Antibody side chains against a loop-rich site on an SH3 domain-containing protein

This site on an SH3 domain-containing protein posed a mixed chemical problem. Its loops put aromatic rings next to asparagines, lysines and exposed backbone, so a binder had to cover greasy surface while giving the polar groups partners in place of water. All structures and binding outcomes here were computed, and none was checked by experiment.

The target sequence: MKIRNNIVRALAASAFGLTLTAAGIATAGTATAASLPKACKGNVWVEPQKQVADTAVNLRSGPGTKYTSKGILYKNTRFSEYCTNWNYNWGYGKVASGPNKGKWGWVSTFHLHY

The starting antibody Fv, which was the first lead: VH: QVQLQESGPGLVKPSETLSLTCTVSGFSGRYYNDHWVRQAPGKGLEWLGVINSSGDTSYNTPFTSRLTISVDTSKNQFSLKLSSVTAADTAVYYCARTDPDLNAHWGQGTLVTVSS VL: EIVLTQSPDFQSVTPKEKVTITCRASQSVEISLHWYQQKPDQSPKLLIKHISTLVSGIPSRFSGSGSGTDFTLTINSLEAEDAATYYCQQDFDKPVTFGQGTKLEIK

Folding the sequences together gives this model.
Amino acid sequence: MKIRNNIVRALAASAFGLTLTAAGIATAGTATAASLPKACKGNVWVEPQKQVADTAVNLRSGPGTKYTSKGILYKNTRFSEYCTNWNYNWGYGKVASGPNKGKWGWVSTFHLHY
Amino acid sequence: QVQLQESGPGLVKPSETLSLTCTVSGFSGRYYNDHWVRQAPGKGLEWLGVINSSGDTSYNTPFTSRLTISVDTSKNQFSLKLSSVTAADTAVYYCARTDPDLNAHWGQGTLVTVSS
Amino acid sequence: EIVLTQSPDFQSVTPKEKVTITCRASQSVEISLHWYQQKPDQSPKLLIKHISTLVSGIPSRFSGSGSGTDFTLTINSLEAEDAATYYCQQDFDKPVTFGQGTKLEIK
């Protein structure tokens, strides 16, 4: 199981964002960064980080287990992460596969991997 | 290898401002939280506050009126200013950086004595 | 503010014995509970992150367990080098807080 690596993500995103053409600099993060929750005080990715759930996890309305579940992401569900909260324990993003595809919410980063 | 080093005066007079700087080397990540923690002689660890890589600060409640934490990203430095010090502020002061993988890197600590 | 209360405050232990240190949080910290070791005249050293994840380079005799409000650090076979003060720490919510510490000495 690969650990999530802040250094690898940040360097990769920066390198692509800087070396792409002007048209290629426009990322999904540009529009979504303007709409990201105020709780996104950790990582804010230039390019969404593609993650996979390693177990069944709740898609929540906020960064914590006390927030309402909007659905369950089952093992192997793809999740496009746009940012994290300040302690990096919760990732905010869009479900990319499965029954909840297209929904936005918070998922525990402990259960996400590349 | 990531290294953190505290620097600043080891002796500060009462009512003056304690000022410390932490210099970070060997760190290549874009995202991190920078903390100040202190430990009075023979006592436990006391968290003072944090500044993240975006400049957002949070201070422990007893220090909100006296504490300022700042960052100079061009020098890979972050700093502490604690105003109106008394003998109760005598402690070893540690700087620390945490990253999203929850690696924690601590400085060696510097003793600051508040005395006339 | 989340208060972390450790038990015991002090323990004198024979080498090779099992050591258990507990940490109780005043409210749920979910998985945001970490353990530090501090040897005399040294800076704190992270041992375990997120309840049970052993930091790279830390001996496997150290382990962590628990959930929510009740957490345990275990040293399965104490070595002389493990004499230190141990702190639990939470970063679930600000302010970040530490337990009061548990000092382990070798008999």

Numbering runs sequentially along each chain and follows no antibody scheme. Binder residues are marked VH or VL.

The first mutant introduced VL H50Q, and what came out was a large decline in predicted binding. The CDR-L2 histidine had hydrogen-bonded to target N89 and rested against target F110. The mutant gave no reliable pose, but glutamine offers hydrogen bonding without a ring, so the ring may have been what was missed.

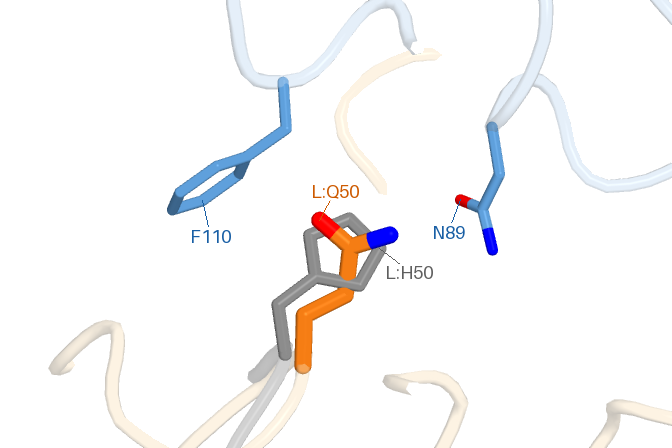
VL H50Q laid onto the earlier pose near target N89 and F110, with the old side chain gray, the new one orange and target residues blue. Only one of the repeated predictions is pictured each time, with dashes for its possible hydrogen bonds; the text goes by what most predictions agree on, which may be fewer bonds.

When VL D91H went in, the current lead remained by far the better predicted binder. This CDR-L3 aspartate had lain against target W86 and hydrogen-bonded through its own backbone to target N87. Histidine has the same backbone, which points to its bulk or the lost charge, although the complex was too uncertain to inspect.

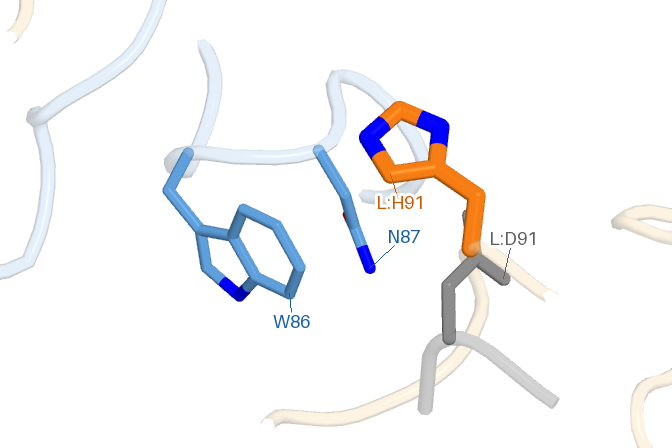
VL D91H beside target W86 and N87.

With VH R30T + VL D91N, the antibody was expected to bind far less tightly. The CDR-H1 arginine had touched target A10, and the aspartate had met target W86 and N87. Asparagine keeps aspartate's shape without its charge, but with two changes and no trustworthy pose, neither could be blamed alone.

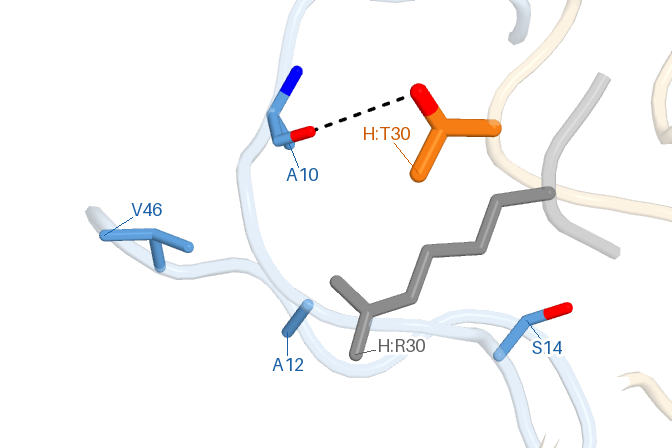
VH R30T with target A10, A12, S14 and V46.

Introducing VL D93Y brought a decline in modelled binding. The CDR-L3 aspartate had only grazed target W86, and the mutant could not be placed with confidence. So faint a contact did not explain the loss.

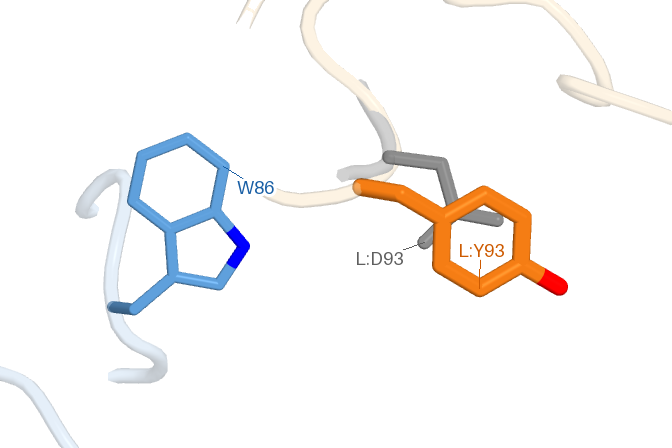
VL D93Y next to target W86.

Against VL D91L, the current lead was predicted to be much the better binder. Leucine might seem a natural partner for target W86, yet no dependable pose emerged. Every replacement at VL 91 had removed the negative charge, suggesting that the carboxylate mattered beside target W86 and N87.

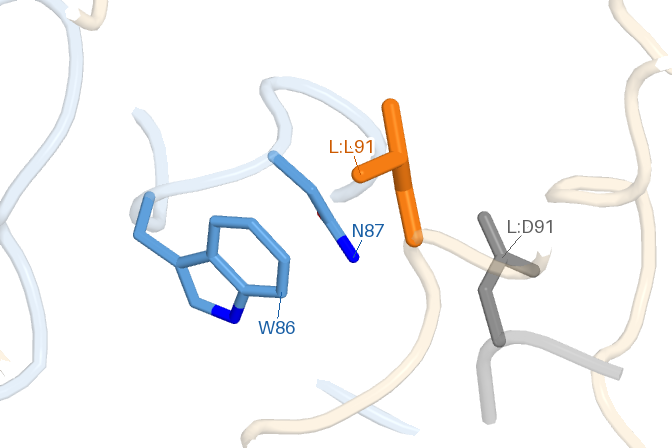
VL D91L with target W86 and N87.

With VH Y32F, the antibody was expected to bind more tightly, and this mutant became the current lead. The CDR-H1 tyrosine had made a backbone hydrogen bond to target Y88, which phenylalanine only brushed, while VH P100 gained contact with target N43. Dropping the hydroxyl may have let the loops settle differently, though the contacts gave no clear reason.

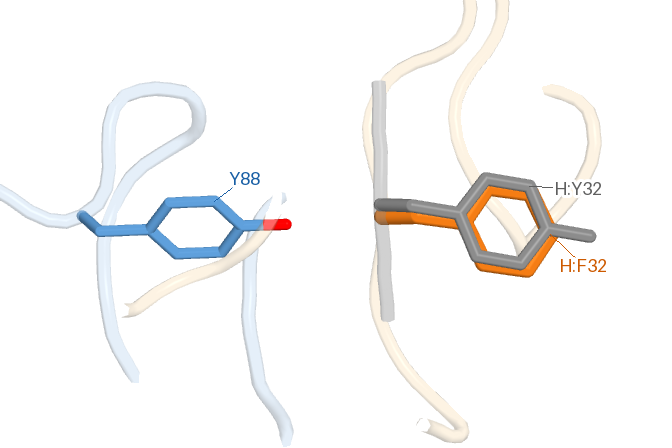
VH Y32F beside target Y88.

Introducing VH N33F + VH N52W gave a steep fall in predicted binding. Both asparagines had hydrogen-bonded to target backbone, VH N33 in CDR-H1 at W86 and VH N52 in CDR-H2 at K41. No credible pose was found. Large rings probably could not replace those short polar links, but the two changes were not separated.

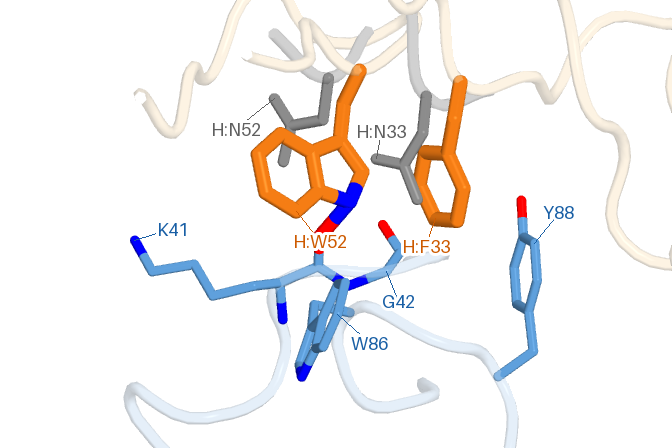
VH N33F + VH N52W among target K41, G42, W86 and Y88.

When VL I31Y went in, the current lead stayed the better predicted binder. The CDR-L1 isoleucine had sat against target F110. Tyrosine kept that contact, leaned on target N89, and hydrogen-bonded to its backbone and to target S108. The pose shifted, however. VH D101 gained contacts with target N6 and I7, and VL F92 a backbone bond to target N87, while VL H50 lost its bond to target N89 and VH P100 left target N43. The new contacts apparently did not pay for the rearrangement.

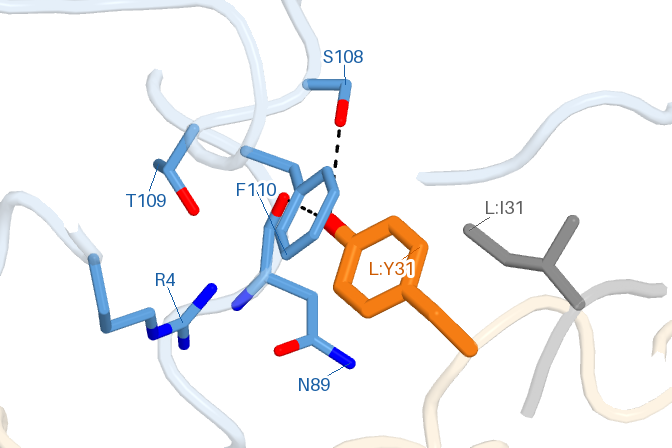
VL I31Y with target R4, N89, S108, T109 and F110.

With VL F92N, the antibody was expected to bind far more tightly, and the change joined VH Y32F in the current lead. Both residues at this CDR-L3 position only skimmed target W86 and N87, and VH P100 lost its contact with target N43, so the contacts did not account for the gain. A small polar residue may simply have suited the loop better than an underused ring.

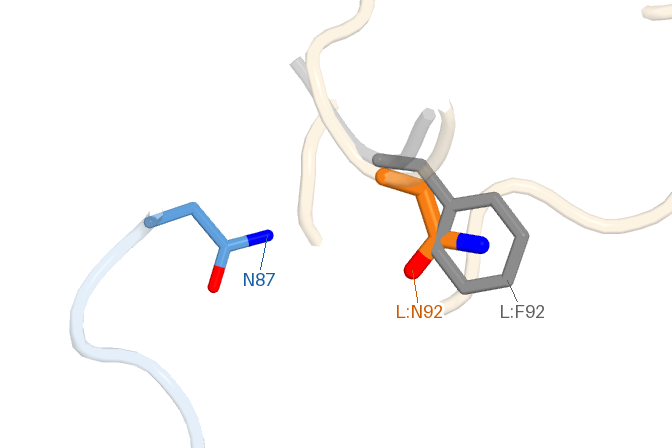
VL F92N near target N87.

Introducing VH D101N + VH L102Y produced an improvement in predicted binding, and both CDR-H3 changes were carried forward. The asparagine kept the aspartate's contact with target N5 and added a hydrogen bond to its backbone. Leucine had made no lasting contact, whereas tyrosine lay against target Y88 and hydrogen-bonded to target N89 and the backbone of target N87. VL E30 also gained a bond to target W90. Both new side chains can donate hydrogen bonds where the old ones could not, so either might have helped.

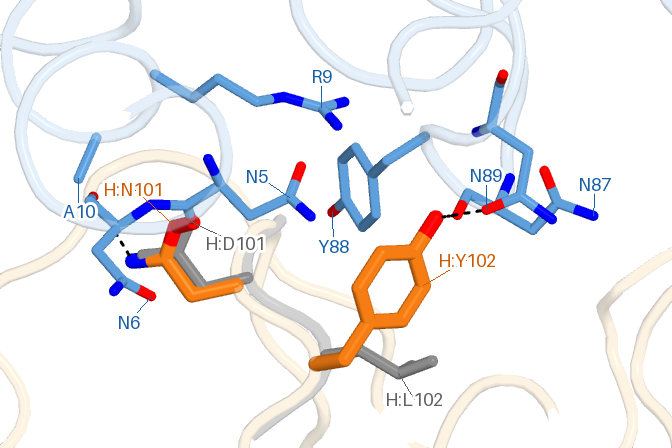
VH D101N + VH L102Y, with the old binder laid onto the new pose, near target N5, N6, N87, Y88 and N89.

When VH Y31E went in, the current lead was roughly matched in predicted binding and was kept. The CDR-H1 tyrosine had hydrogen-bonded to the backbone of target A13 and V44 and covered target A13, G42 and N43. Glutamate kept only the last contact, while VH P100 picked up target N6. The tyrosine seemed less important than its many contacts implied.

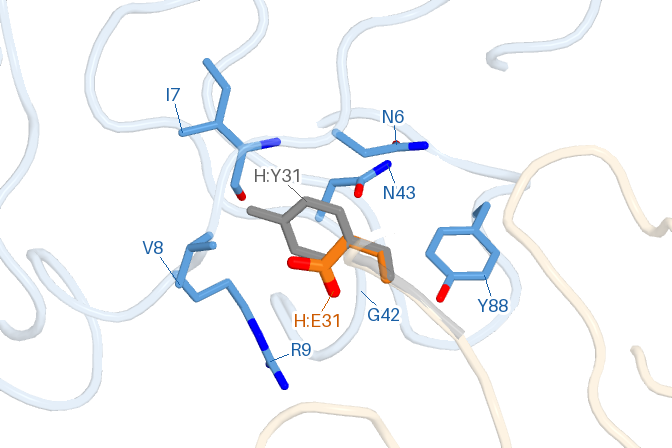
VH Y31E, with the old binder laid onto the new pose, near target N6, G42, N43 and Y88.

With VH N33Q, the antibody was expected to bind less tightly. Glutamine preserved the bond to the backbone of target W86 and reached target Y88, while VH D99 and VH P100 gained contacts with target I7 and N6, respectively. However, VH F32 lost the backbone bond to target Y88 that it made in the current lead. The extra methylene may have crowded this spot, which would also fit the earlier phenylalanine mutant at VH 33.

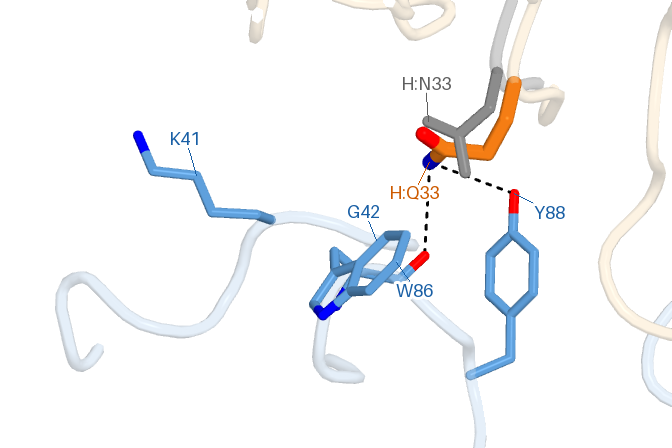
VH N33Q with target K41, G42, W86 and Y88.

Introducing VH R30L + VH F32Y yielded no real shift in modelled binding, and neither was kept. Arginine had only brushed target A13 and S14, whereas leucine lay along target I7, V8 and R9 and bonded through its backbone to target N6. VH Y31 and VH P100 also reached target N6, and the restored tyrosine kept the backbone bond to target Y88. The leucine may have offset a cost of the reversion, or both may have been neutral here.

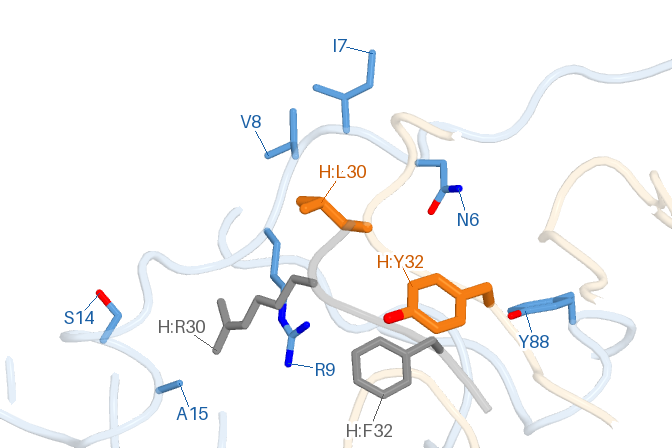
VH R30L + VH F32Y near target N6, I7, V8, R9, S14 and Y88.

When VH G29I went in, the mutant about equalled the current lead in predicted binding and did not replace it. The CDR-H1 glycine had held no stable contact. Isoleucine just reached target V8 and R9, and VH P100 gained packing and a backbone bond with target N6. This position probably lay at the rim, where there was room for bulk but little to gain.

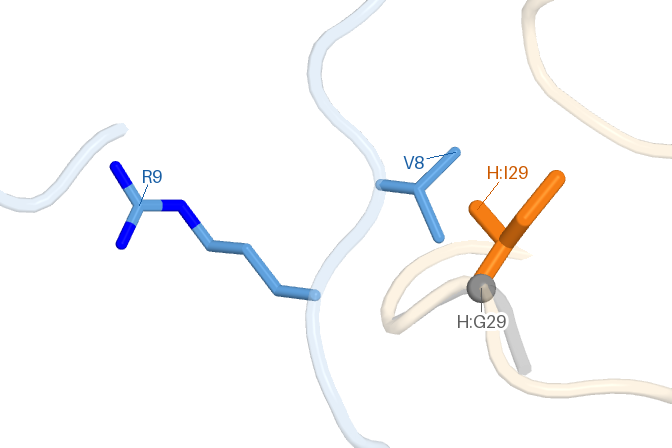
VH G29I, with the old binder laid onto the new pose, beside target V8 and R9.

With VH Y102T, the antibody was expected to bind about as tightly, and the current lead stood. Threonine gave up the tyrosine's contacts with target N87, Y88 and N89 at no evident cost. That suggested the earlier paired gain owed more to VH D101N, or to removing the leucine, than to the ring.

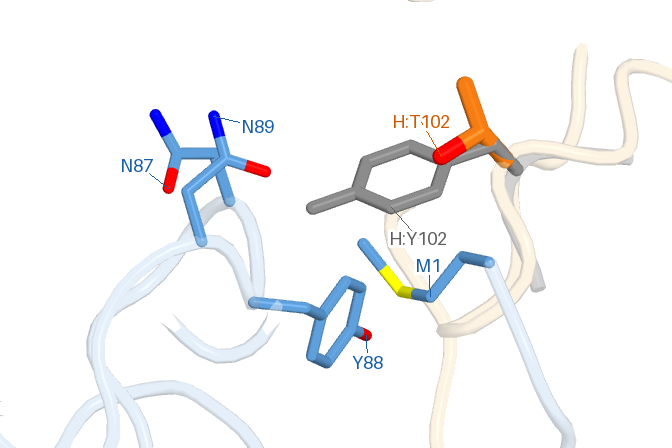
VH Y102T with target M1, N87, Y88 and N89.

The best design overall carried VH Y32F + VH D101N + VH L102Y + VL F92N. It was predicted to bind far better than the start, with a confidently modelled interface.

Its sequence: VH: QVQLQESGPGLVKPSETLSLTCTVSGFSGRYFNDHWVRQAPGKGLEWLGVINSSGDTSYNTPFTSRLTISVDTSKNQFSLKLSSVTAADTAVYYCARTDPNYNAHWGQGTLVTVSS VL: EIVLTQSPDFQSVTPKEKVTITCRASQSVEISLHWYQQKPDQSPKLLIKHISTLVSGIPSRFSGSGSGTDFTLTINSLEAEDAATYYCQQDNDKPVTFGQGTKLEIK

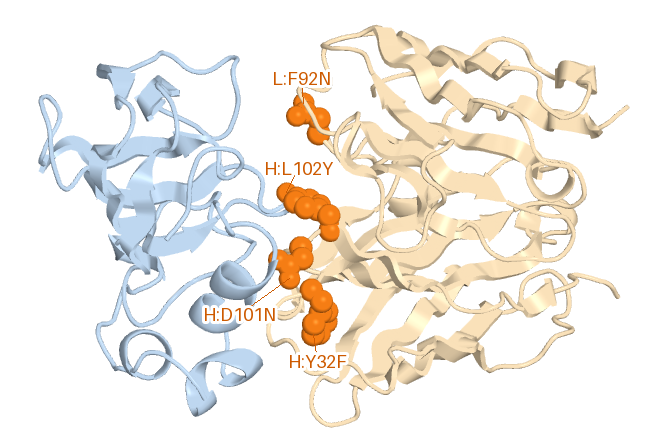
The whole final complex, with the target pale blue, the binder pale orange and side chains that differ from the start as orange spheres.

Taken together, the predictions favored compact polar residues around the target loop from W86 to N89: aspartate at VL 91 and VL 93, and asparagine at VH 33 and VL 92. Near target F110 they preferred isoleucine to tyrosine at VL 31 and histidine to glutamine at VL 50, although that histidine was not among the final design's main contacts. Phenylalanine at VH 32 beside target Y88 was favored when tested alone, and asparagine at VH 101 beside target N5 more tentatively. VH N52 and VH D56 held target K41 by a hydrogen bond to its backbone and a salt bridge, and VL E30 bonded to target T65 and W90, but none of these was varied alone. VH 29, 31 and 102 tolerated the replacements tried. The things to avoid were replacing VL D91, lengthening VH N33, and putting large rings at VL 31, 92 or 93, since extra contacts by themselves did not reliably improve predicted binding.